Mutating a minibinder against the chromophore lyase CpcS/CpeS 1

The target is CpcS/CpeS 1 from Synechococcus sp.: MNALQKFHHFFNCCIGAWHTERTYHYLDRGEVERSRTDFTIRTLTPELKEKVLADNNYPNHGVDGFLGFHLAFETVSEKGEEAGQELNMLFVPRREGPRGLEGDYLRDRAYEEDRPIVASFRFDPGSLQLVMTTTYTRVVAVDTITLLNPRLRLRQILTYQRPPHGQPLEELLLVGFGVEQKLT

The starting binder has 65 residues: MDFEKLKRKYKDHPEDLKNFEEDYKKFKKILKENEGDDDEYDEALERFEDFFDDILEKFDRRVEK

Folding the sequences together gives this model.
């Protein structure tokens, strides 16, 4: 299978209902937080794919061949706080390079800021690893999903202080991680 | 994973190490309880060990600076 075919395989394995327990280390505050999340992943309709493009002011030359997730989740923190949200996510491949498939990653509800944010993704077909990088005004989020088998994913969530222009990511503010288990 | 070796390395960060050890044991149990054969489990465990080593490496860079 080529990189795009493996990305479709990865995507199909992600569809369904999942449970995860995560640990977040807030390194800047010296705090640790654990939570439990139940989430579902479904495919997007062509209409929803077009909406994600429109929400991001992204050129629309047709959405056939783009992969997207509808994600719905409910989280309970160990302090008992509950939160639920839904969002649509779209992946627009741009190139295949030595590091795998690369492109743009878009969301319809990723407005932690007052503007659309076009993020990037990289997918390594050899390891079945998806890396999503979002650059905000003050931080950079790097979210990594590794598919171990059709029922298990590894999740790593990193937040870096956004560096001065032209400098590498160095100052780590948060490390989150967990194992994600598919429900029957 | 050799947590006795890690205890010596991280003696000044015992709460973080305790949290990592608790998570490692919990996640490893999830891998073992998953449906599949022994070869599938062994492969998943190897990749999980690499994943957890990477997390510790990121923590190491912060601690040693």
């Amino acid at each position: 299978m080529n990189a795009l075919q493996k990305f479709h395989h990865f995507f199909n394995c992600c569809i369904g209902a999942w449970h995860t327990e995560r640990t977040y280390h807030y390194l800047d505050r010296g705090e640790v937080e654990r939570s439990r999340t139940d989430f579902t992943i479904r495919t997007l309709t062509p209409e929803l794919k077009e909406k994600v493009l429109a929400d991001n002011n992204y050129p629309n030359h047709g959405v056939d061949g783009f992969l997207g997730f509808h994600l719905a989740f409910e989280t309970v923190s160990e302090k008992g706080e509950e939160a639920g949200q839904e969002l649509n996510m779209l992946f627009v491949p741009r190139r295949e390079g030595p590091r795998g498939l690369e492109g743009d990653y878009l969301r319809d509800r990723a407005y932690e800021e007052d503007r659309p944010i076009v993020a990037s993704f990289r997918f390594d077909p050899g390891s079945l690893q998806l890396v999503m990088t979002t650059t905000y005004t003050r931080v950079v989020a790097v979210d990594t999903i590794t598919l171990l088998n059709p029922r298990l994913r590894l999740r790593q969530i990193l937040t870096y202080q956004r560096p001065p222009h032209g400098q590498p990511l160095e100052e780590l503010l948060l490390v989150g991680f967990g194992v994600e288990q598919k429900l029957t | 994973m050799d947590f006795e070796k890690l205890k010596r390395k991280y003696k000044d960060h015992p709460e973080d190490l305790k949290n990592f050890e608790e998570d490692y044991k919990k996640f490893k149990k999830i891998l073992k309880e998953n449906e599949g054969d022994d070869d599938e489990y062994d492969e998943a465990l190897e990749r999980f060990e690499d994943f957890f080593d990477d997390i510790l490496e990121k923590f190491d860079r912060r601690v040693e600076k």

Binder helices 2 and 3 lie across the target's beta strands, which offer hydrophobic side chains (Leu148, Leu154, Phe177, Val179) and polar ones (Thr23, His25, Arg34, Gln156). All structures and binding effects here are computed, not measured in a laboratory. Every mutation is made in the binder, starting from the best design so far, called the parent.

Q: On helix 2, asparagine 19 to glutamine, phenylalanine 27 to methionine and asparagine 34 to valine replace residues touching target Arg34, Phe177 and Arg151, respectively. What is the impact on binding?

A: Predicted binding decreases, so the parent stays. Gln19 and Met27 keep their target partners, while Val34 hydrogen-bonds to target Arg151 only through its backbone. Losing that polar side chain may matter, but no mutation is isolated.

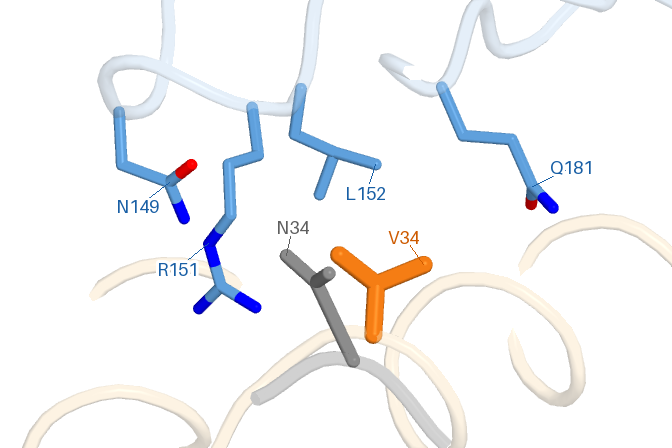
Asparagine 34 to valine, with the old side chain gray, the new one orange, and target Asn149, Arg151, Leu152 and Gln181 blue. In every panel, a dashed line is a polar contact in that particular model; the description keeps to bonds found in a majority of the models.

Q: On helix 3, Ala44 grazes target Leu148 and Phe52 rests on target Phe177. Can I order alanine 44 to valine with phenylalanine 52 to leucine without losing binding?

A: No, binding is predicted to drop. Val44 makes only glancing contacts and Leu52 loses touch with the target, so the missing aromatic packing is a plausible cause in this parent.

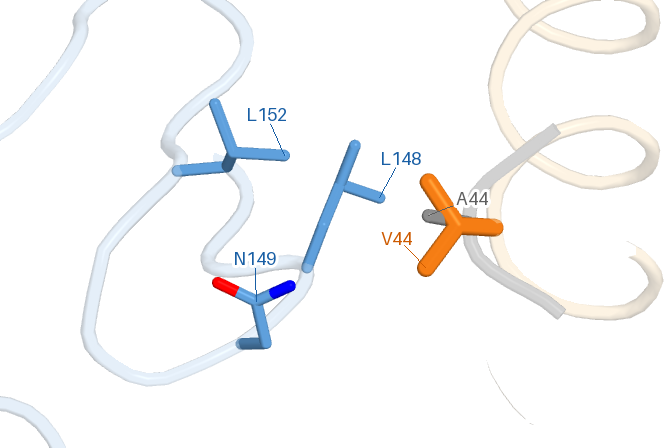
Alanine 44 to valine, beside target Leu148, Asn149 and Leu152.

Q: Binder Asp23 hydrogen-bonds to target Thr23 and pairs with target Arg34, while Lys58 lies against target Leu158 and Leu172. Does aspartate 23 to asparagine with lysine 58 to phenylalanine make a stronger or weaker binder?

A: Far weaker, by prediction. The binder cannot be placed reliably, so there are no contacts to show which mutation is responsible.

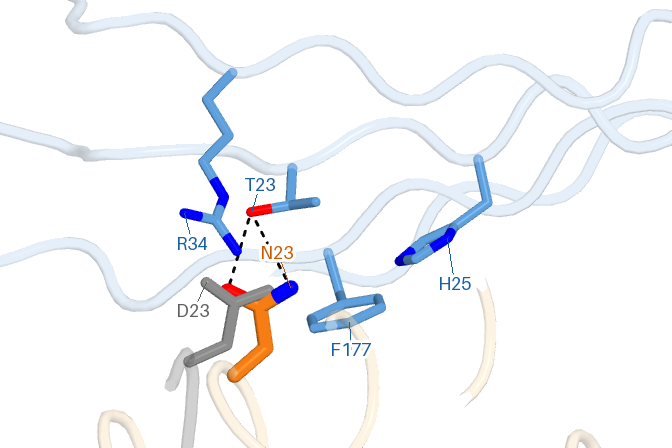
Aspartate 23 to asparagine, with target Thr23, His25, Arg34 and Phe177.

Q: Binder Phe20 touches target His25 and Phe177, and Gly36, in a binder loop, has no lasting contact. Should phenylalanine 20 to methionine and glycine 36 to aspartate go into affinity maturation?

A: Optional; predicted binding seems unaffected, and the parent stays. Met20 still reaches target Phe177, suggesting that a flexible hydrophobic chain can stand in for the ring. Asp36 stays clear of the target.

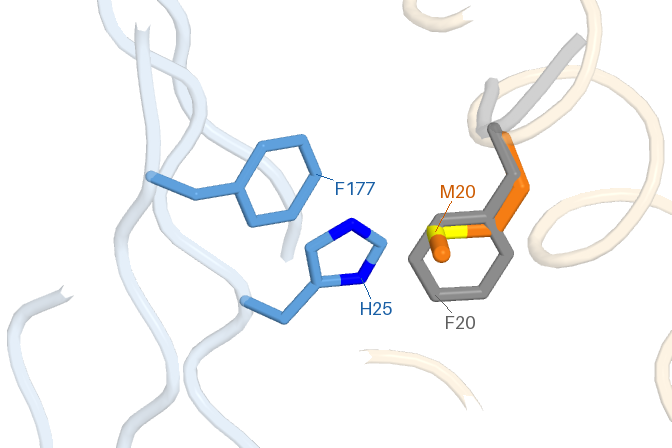
Phenylalanine 20 to methionine, near target His25 and Phe177.

Q: Binder Lys26 forms a salt bridge with target Glu21, and Phe51 sits on target Leu154 and Arg155. How do lysine 26 to aspartate and phenylalanine 51 to aspartate affect binding?

A: Predicted binding decreases sharply, leaving no trustworthy pose. An acid facing target Glu21 and a charge on a hydrophobic surface could each be costly.

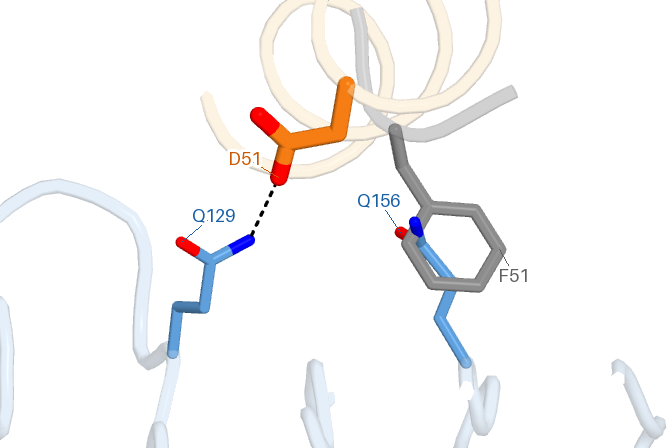
Phenylalanine 51 to aspartate, with the old binder laid onto the new pose, near target Gln129 and Gln156.

Q: Binder Asp23 contacts target Thr23, Arg34 and Phe177, while Asp60 on helix 3 has no steady partner. Can I safely order aspartate 23 to asparagine with aspartate 60 to leucine?

A: Yes, binding is predicted to improve, and this becomes the parent. Asn23 keeps only target Phe177 and Leu60 makes no stable contact, but binder Glu15 and Asp16 now reach target Val32 and His25. Helix 2 may settle better, though neither mutation can claim the credit. The earlier collapse with Asn23 now points toward binder Phe58.

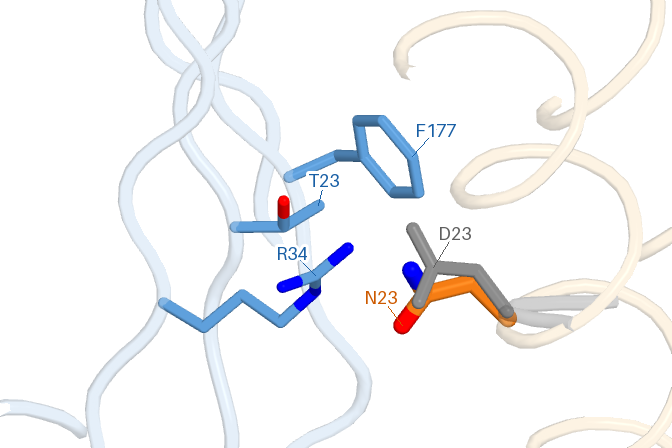
Aspartate 23 to asparagine, beside target Thr23, Arg34 and Phe177.

Q: Binder Phe20 and Asn23 both touch target Phe177, and Phe20 also meets target His25. Is a variant with phenylalanine 20 to methionine and asparagine 23 to aspartate stronger or weaker?

A: Neither; it is predicted to be on par with the parent. Met20 keeps target His25, and Asp23 regains its bonds to target Thr23 and Arg34. Binder Asn19 loses hydrogen bonds to target Thr23 and His25, perhaps offsetting that gain.

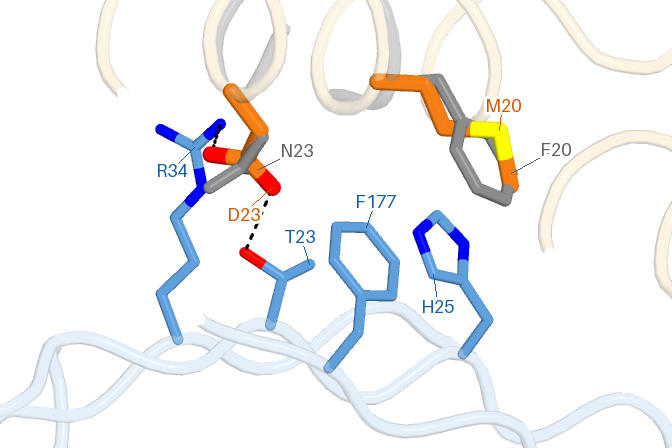
Asparagine 23 to aspartate and phenylalanine 20 to methionine, with target Thr23, His25, Arg34 and Phe177.

Q: On helix 2, Glu15 touches target Val32, Asp16 bonds to target His25, and Asn19 bonds to target Thr23, His25 and Arg34. Should glutamate 15 to lysine, aspartate 16 to histidine and asparagine 19 to valine go into affinity maturation?

A: Optional; modelled binding is about unchanged, and the parent stays. His16 spreads onto target Gly30, Glu31 and Val32, Val19 trades hydrogen bonds for packing, and Lys15 only brushes the target. Gains and losses may cancel.

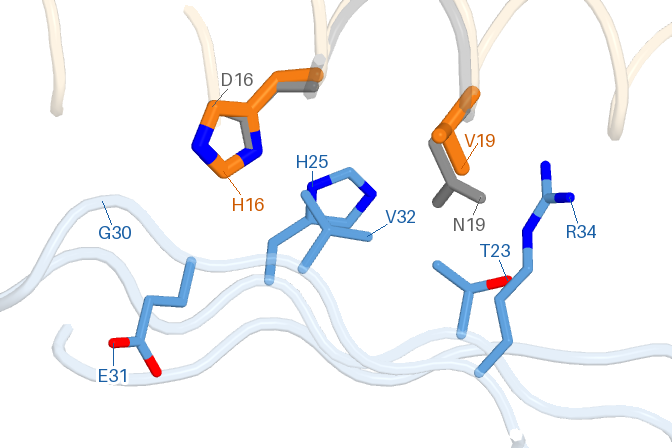
Asparagine 19 to valine and aspartate 16 to histidine, with target Thr23, His25, Gly30, Glu31, Val32 and Arg34.

Q: On helix 3, Arg47 bonds to the backbone of target Ser127 and leans on target Leu148, while Ile55 meets target Gln156 and Phe177. What is the impact of arginine 47 to tyrosine with isoleucine 55 to tryptophan?

A: Computed binding falls steeply, and the binder's placement becomes uncertain. Tyrosine may fail to replace arginine's backbone bond, and tryptophan may be too bulky against the strands.

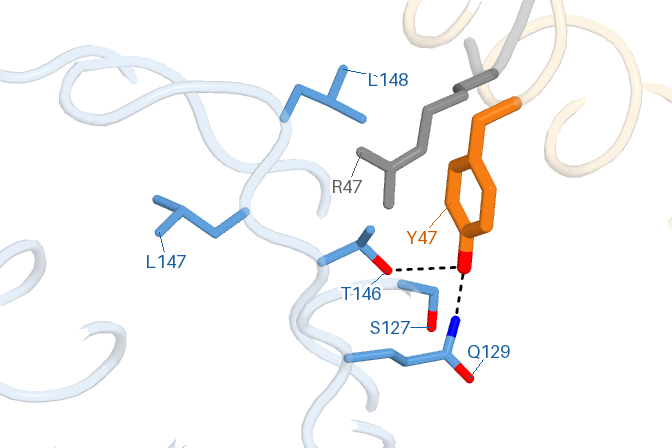
Arginine 47 to tyrosine, near target Ser127, Leu147 and Leu148.

Q: Binder Phe20 rests on target His25 and Phe177, and Asn34 on target Leu152. Can I order phenylalanine 20 to lysine with asparagine 34 to glutamine without worry?

A: No, predicted binding drops a long way. Gln34 adds a hydrogen bond to target Asn149, but Lys20 loses target His25, and binder residues 15, 16 and 19 also shed contacts. A charge beside target Phe177 may unsettle this stretch of helix.

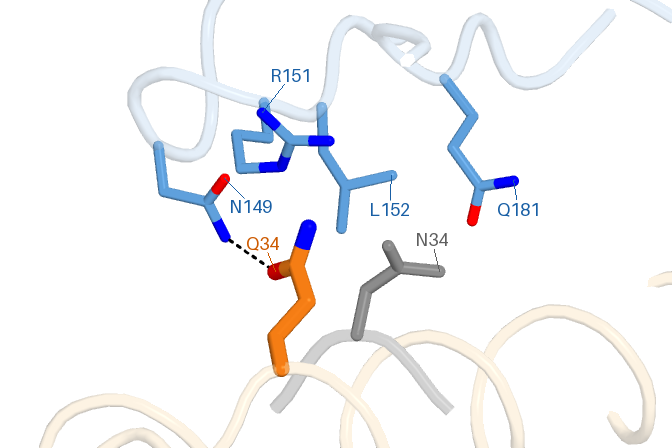
Asparagine 34 to glutamine, with target Asn149, Arg151, Leu152 and Gln181.

Q: Binder Asn23 touches target Phe177, and Lys58 touches target Leu158. Does asparagine 23 to aspartate with lysine 58 to histidine strengthen or weaken binding?

A: Neither; the prediction roughly matches the parent. His58 meets target Leu158 and Leu172. Asp23 again recovers its polar bonds as binder Asn19 loses two, which looks like an even exchange.

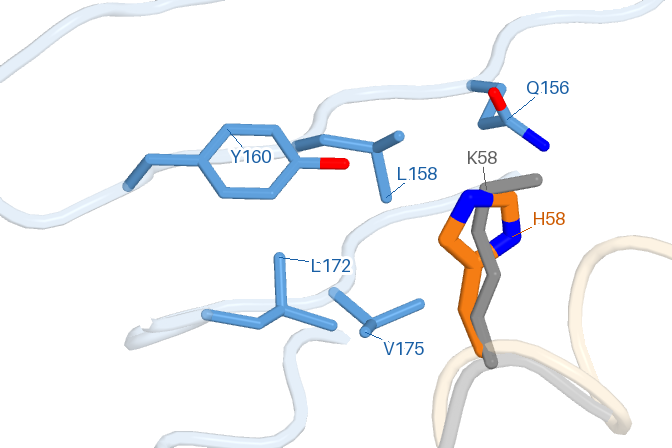
Lysine 58 to histidine, near target Leu158, Tyr160 and Leu172.

Q: Binder Asp16 bonds to target His25, Lys32 has no regular contact, and Ala44 skims target Leu148. Do aspartate 16 to glutamate, lysine 32 to tyrosine and alanine 44 to lysine belong in affinity maturation?

A: They are optional; predicted binding hardly moves. Glu16 loses the hydrogen bond, Tyr32 stays off the target, and Lys44 lies against target Leu148, possibly compensating.

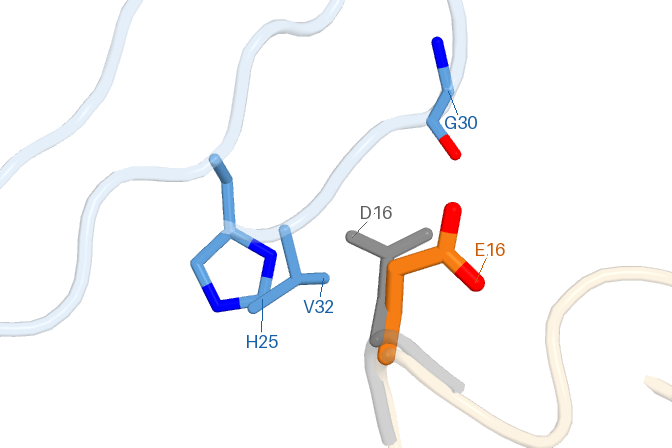
Aspartate 16 to glutamate, beside target His25, Gly30 and Val32.

Q: Binder Asp16 and Asn19 both bond to target His25, and Phe27 covers target Phe177, Gly178 and Val179. How do aspartate 16 to glutamate, asparagine 19 to tyrosine and phenylalanine 27 to histidine affect binding?

A: Predicted binding is essentially unaffected. Glu16 and Tyr19 pack without hydrogen bonds, the latter on target Val32 and Arg34, and His27 covers the same patch as phenylalanine. Packing apparently can substitute for those bonds.

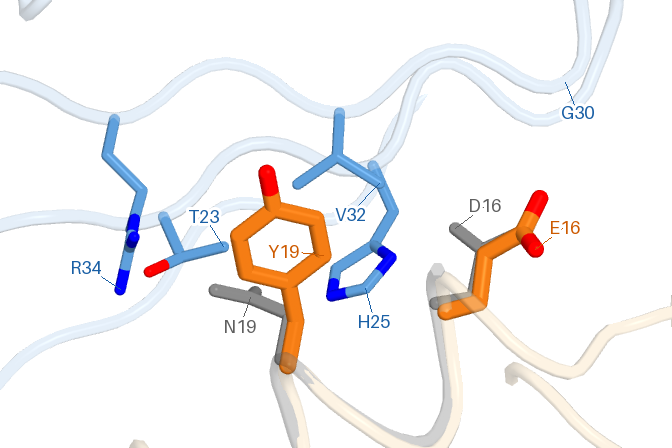
Asparagine 19 to tyrosine and aspartate 16 to glutamate, with target Thr23, His25, Val32 and Arg34.

Q: Binder Asp16 contacts only target His25, and Ile55 sits against target Gln156 and Phe177. Can I order aspartate 16 to histidine with isoleucine 55 to threonine without losing binding?

A: Yes, binding is expected to improve slightly, and this becomes the parent. His16 keeps the bond to target His25, adds one to the backbone of target Gly30, and covers target Glu31 and Val32. Thr55 bonds to target Gln156 while still touching target Phe177. Both combine polarity with packing, and either could supply the gain.

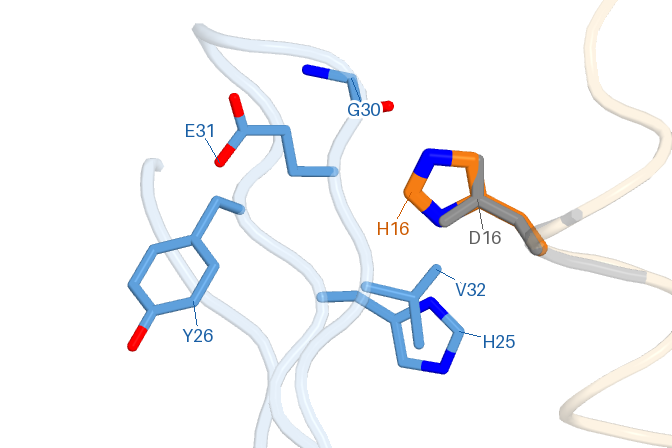
Aspartate 16 to histidine, with target His25, Gly30, Glu31 and Val32.

Q: Binder Asn19 bonds to target Thr23 and His25, Phe27 spans target Phe177 to Val179, and Lys58 meets target Leu158. Is a variant with asparagine 19 to valine, phenylalanine 27 to glycine and lysine 58 to histidine stronger or weaker?

A: Slightly stronger in the prediction, and it becomes the parent. Val19 nestles against target Thr23, His25 and Val32, His58 keeps target Leu158, and Gly27 hardly reaches the target. Binder Ile30 and Leu31 pick up target Val179 and Leu148, and binder Glu15 pairs with target Arg34, perhaps making up for the lost ring.

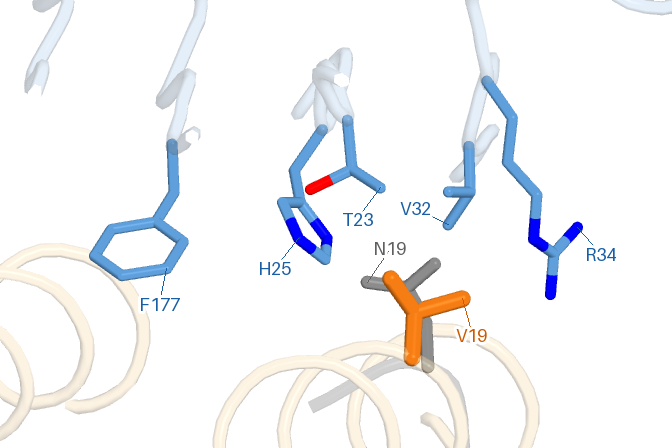
Asparagine 19 to valine, near target Thr23, His25, Val32 and Arg34.

Q: Binder Ala44 still grazes target Leu148, and Phe52 rests on target Phe177. Should alanine 44 to valine and phenylalanine 52 to leucine go into maturation of this parent?

A: Optional; computed binding seems unaffected, and the parent stays. Val44 now packs against target Leu148 and Leu52 holds target Phe177, which may explain why a pair that hurt the starting design is tolerated here.

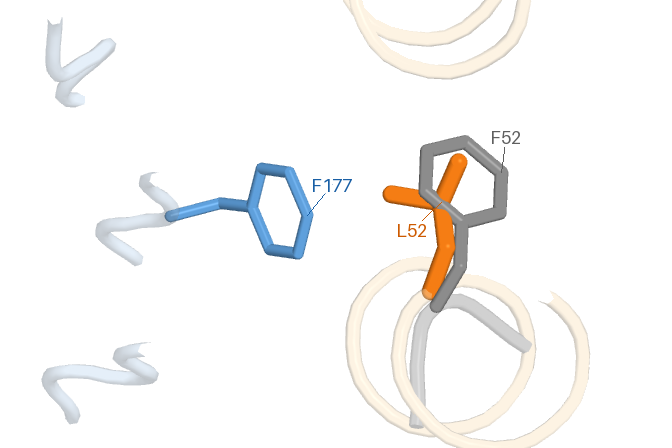
Phenylalanine 52 to leucine, beside target Phe177.

Q: Binder Phe52 touches target Phe177, Asp54 bonds to target Gln156, and Glu57 has no settled contact. What is the impact of phenylalanine 52 to leucine, aspartate 54 to asparagine and glutamate 57 to lysine?

A: Predicted binding stays about level. Leu52 and Asn54 preserve the old contacts and Lys57 adds none, so the bond to target Gln156 probably needs no charge.

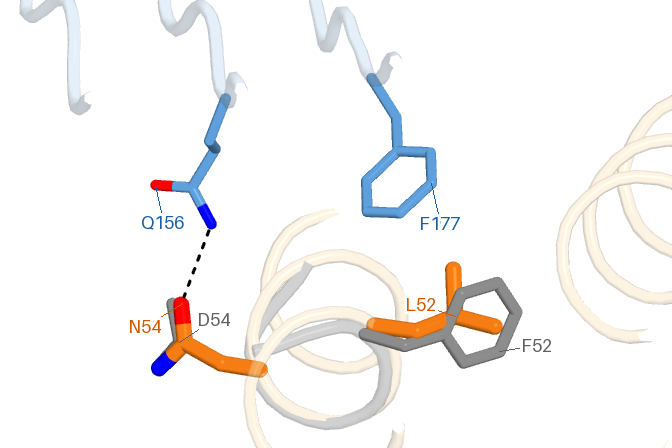
Phenylalanine 52 to leucine and aspartate 54 to asparagine, with target Gln156 and Phe177.

Q: Binder Asn23 bonds to target Thr23 and touches target Phe177, while Ala44 brushes target Leu148. Can I safely order asparagine 23 to aspartate with alanine 44 to valine?

A: Yes, binding is predicted to hold steady, though the parent stays. Val44 gains packing on target Leu148. Asp23 forms a salt bridge with target Arg34 as binder Glu15 loses its own, so one acid seems simply to replace another.

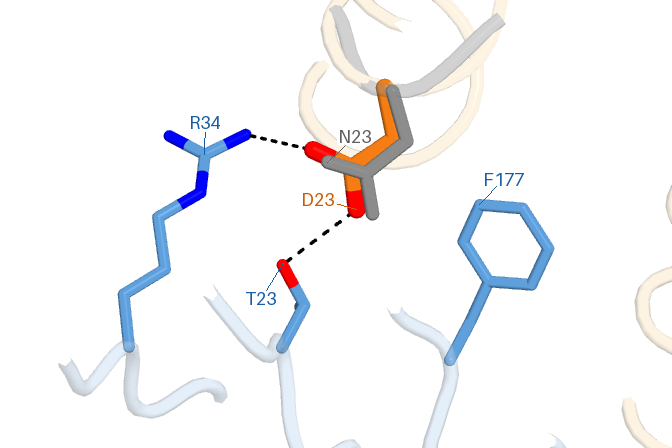
Asparagine 23 to aspartate, near target Thr23, Arg34 and Phe177.

The best design carries His16, Val19, Asn23, Gly27, Thr55, His58 and Leu60, has a confidently modelled interface, and is predicted to bind far better than the start: MDFEKLKRKYKDHPEHLKVFEENYKKGKKILKENEGDDDEYDEALERFEDFFDDTLEHFLRRVEK

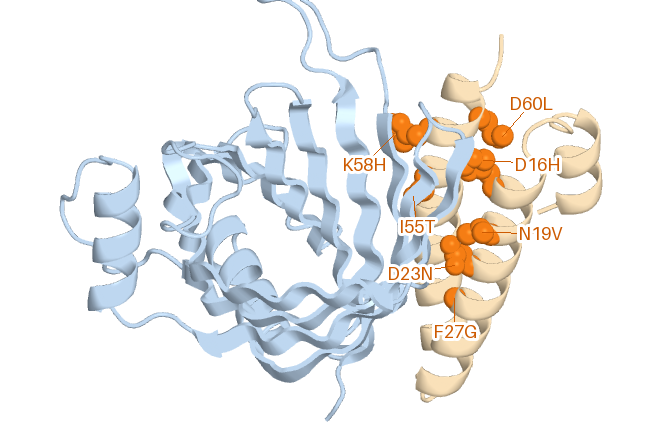
The final complex, with the target pale blue, the binder pale orange, and side chains that differ from the start as orange spheres.

On binder helix 2, the predictions favor histidine at 16, reaching target His25 and Gly30, and a hydrophobic residue at 20. Position 19 accepts valine against target Thr23, His25 and Val32, position 23 takes asparagine or aspartate, and position 27 needs no ring. Binder Glu15, Glu22 and Lys26 complement the charges of target Arg34 and Glu21.

On helix 3, the favored design keeps Arg47 for bonds to the target backbone and Phe48, Phe51 and a hydrophobic residue at 52 over the patch around target Leu154 and Phe177. Small polar side chains at 54 and 55 suit target Gln156, and histidine or lysine at 58 suits target Leu158. The predictions argue against lysine at 20, aspartate at 26 or 51, tyrosine at 47, tryptophan at 55 and phenylalanine at 58, although each appears only alongside another mutation.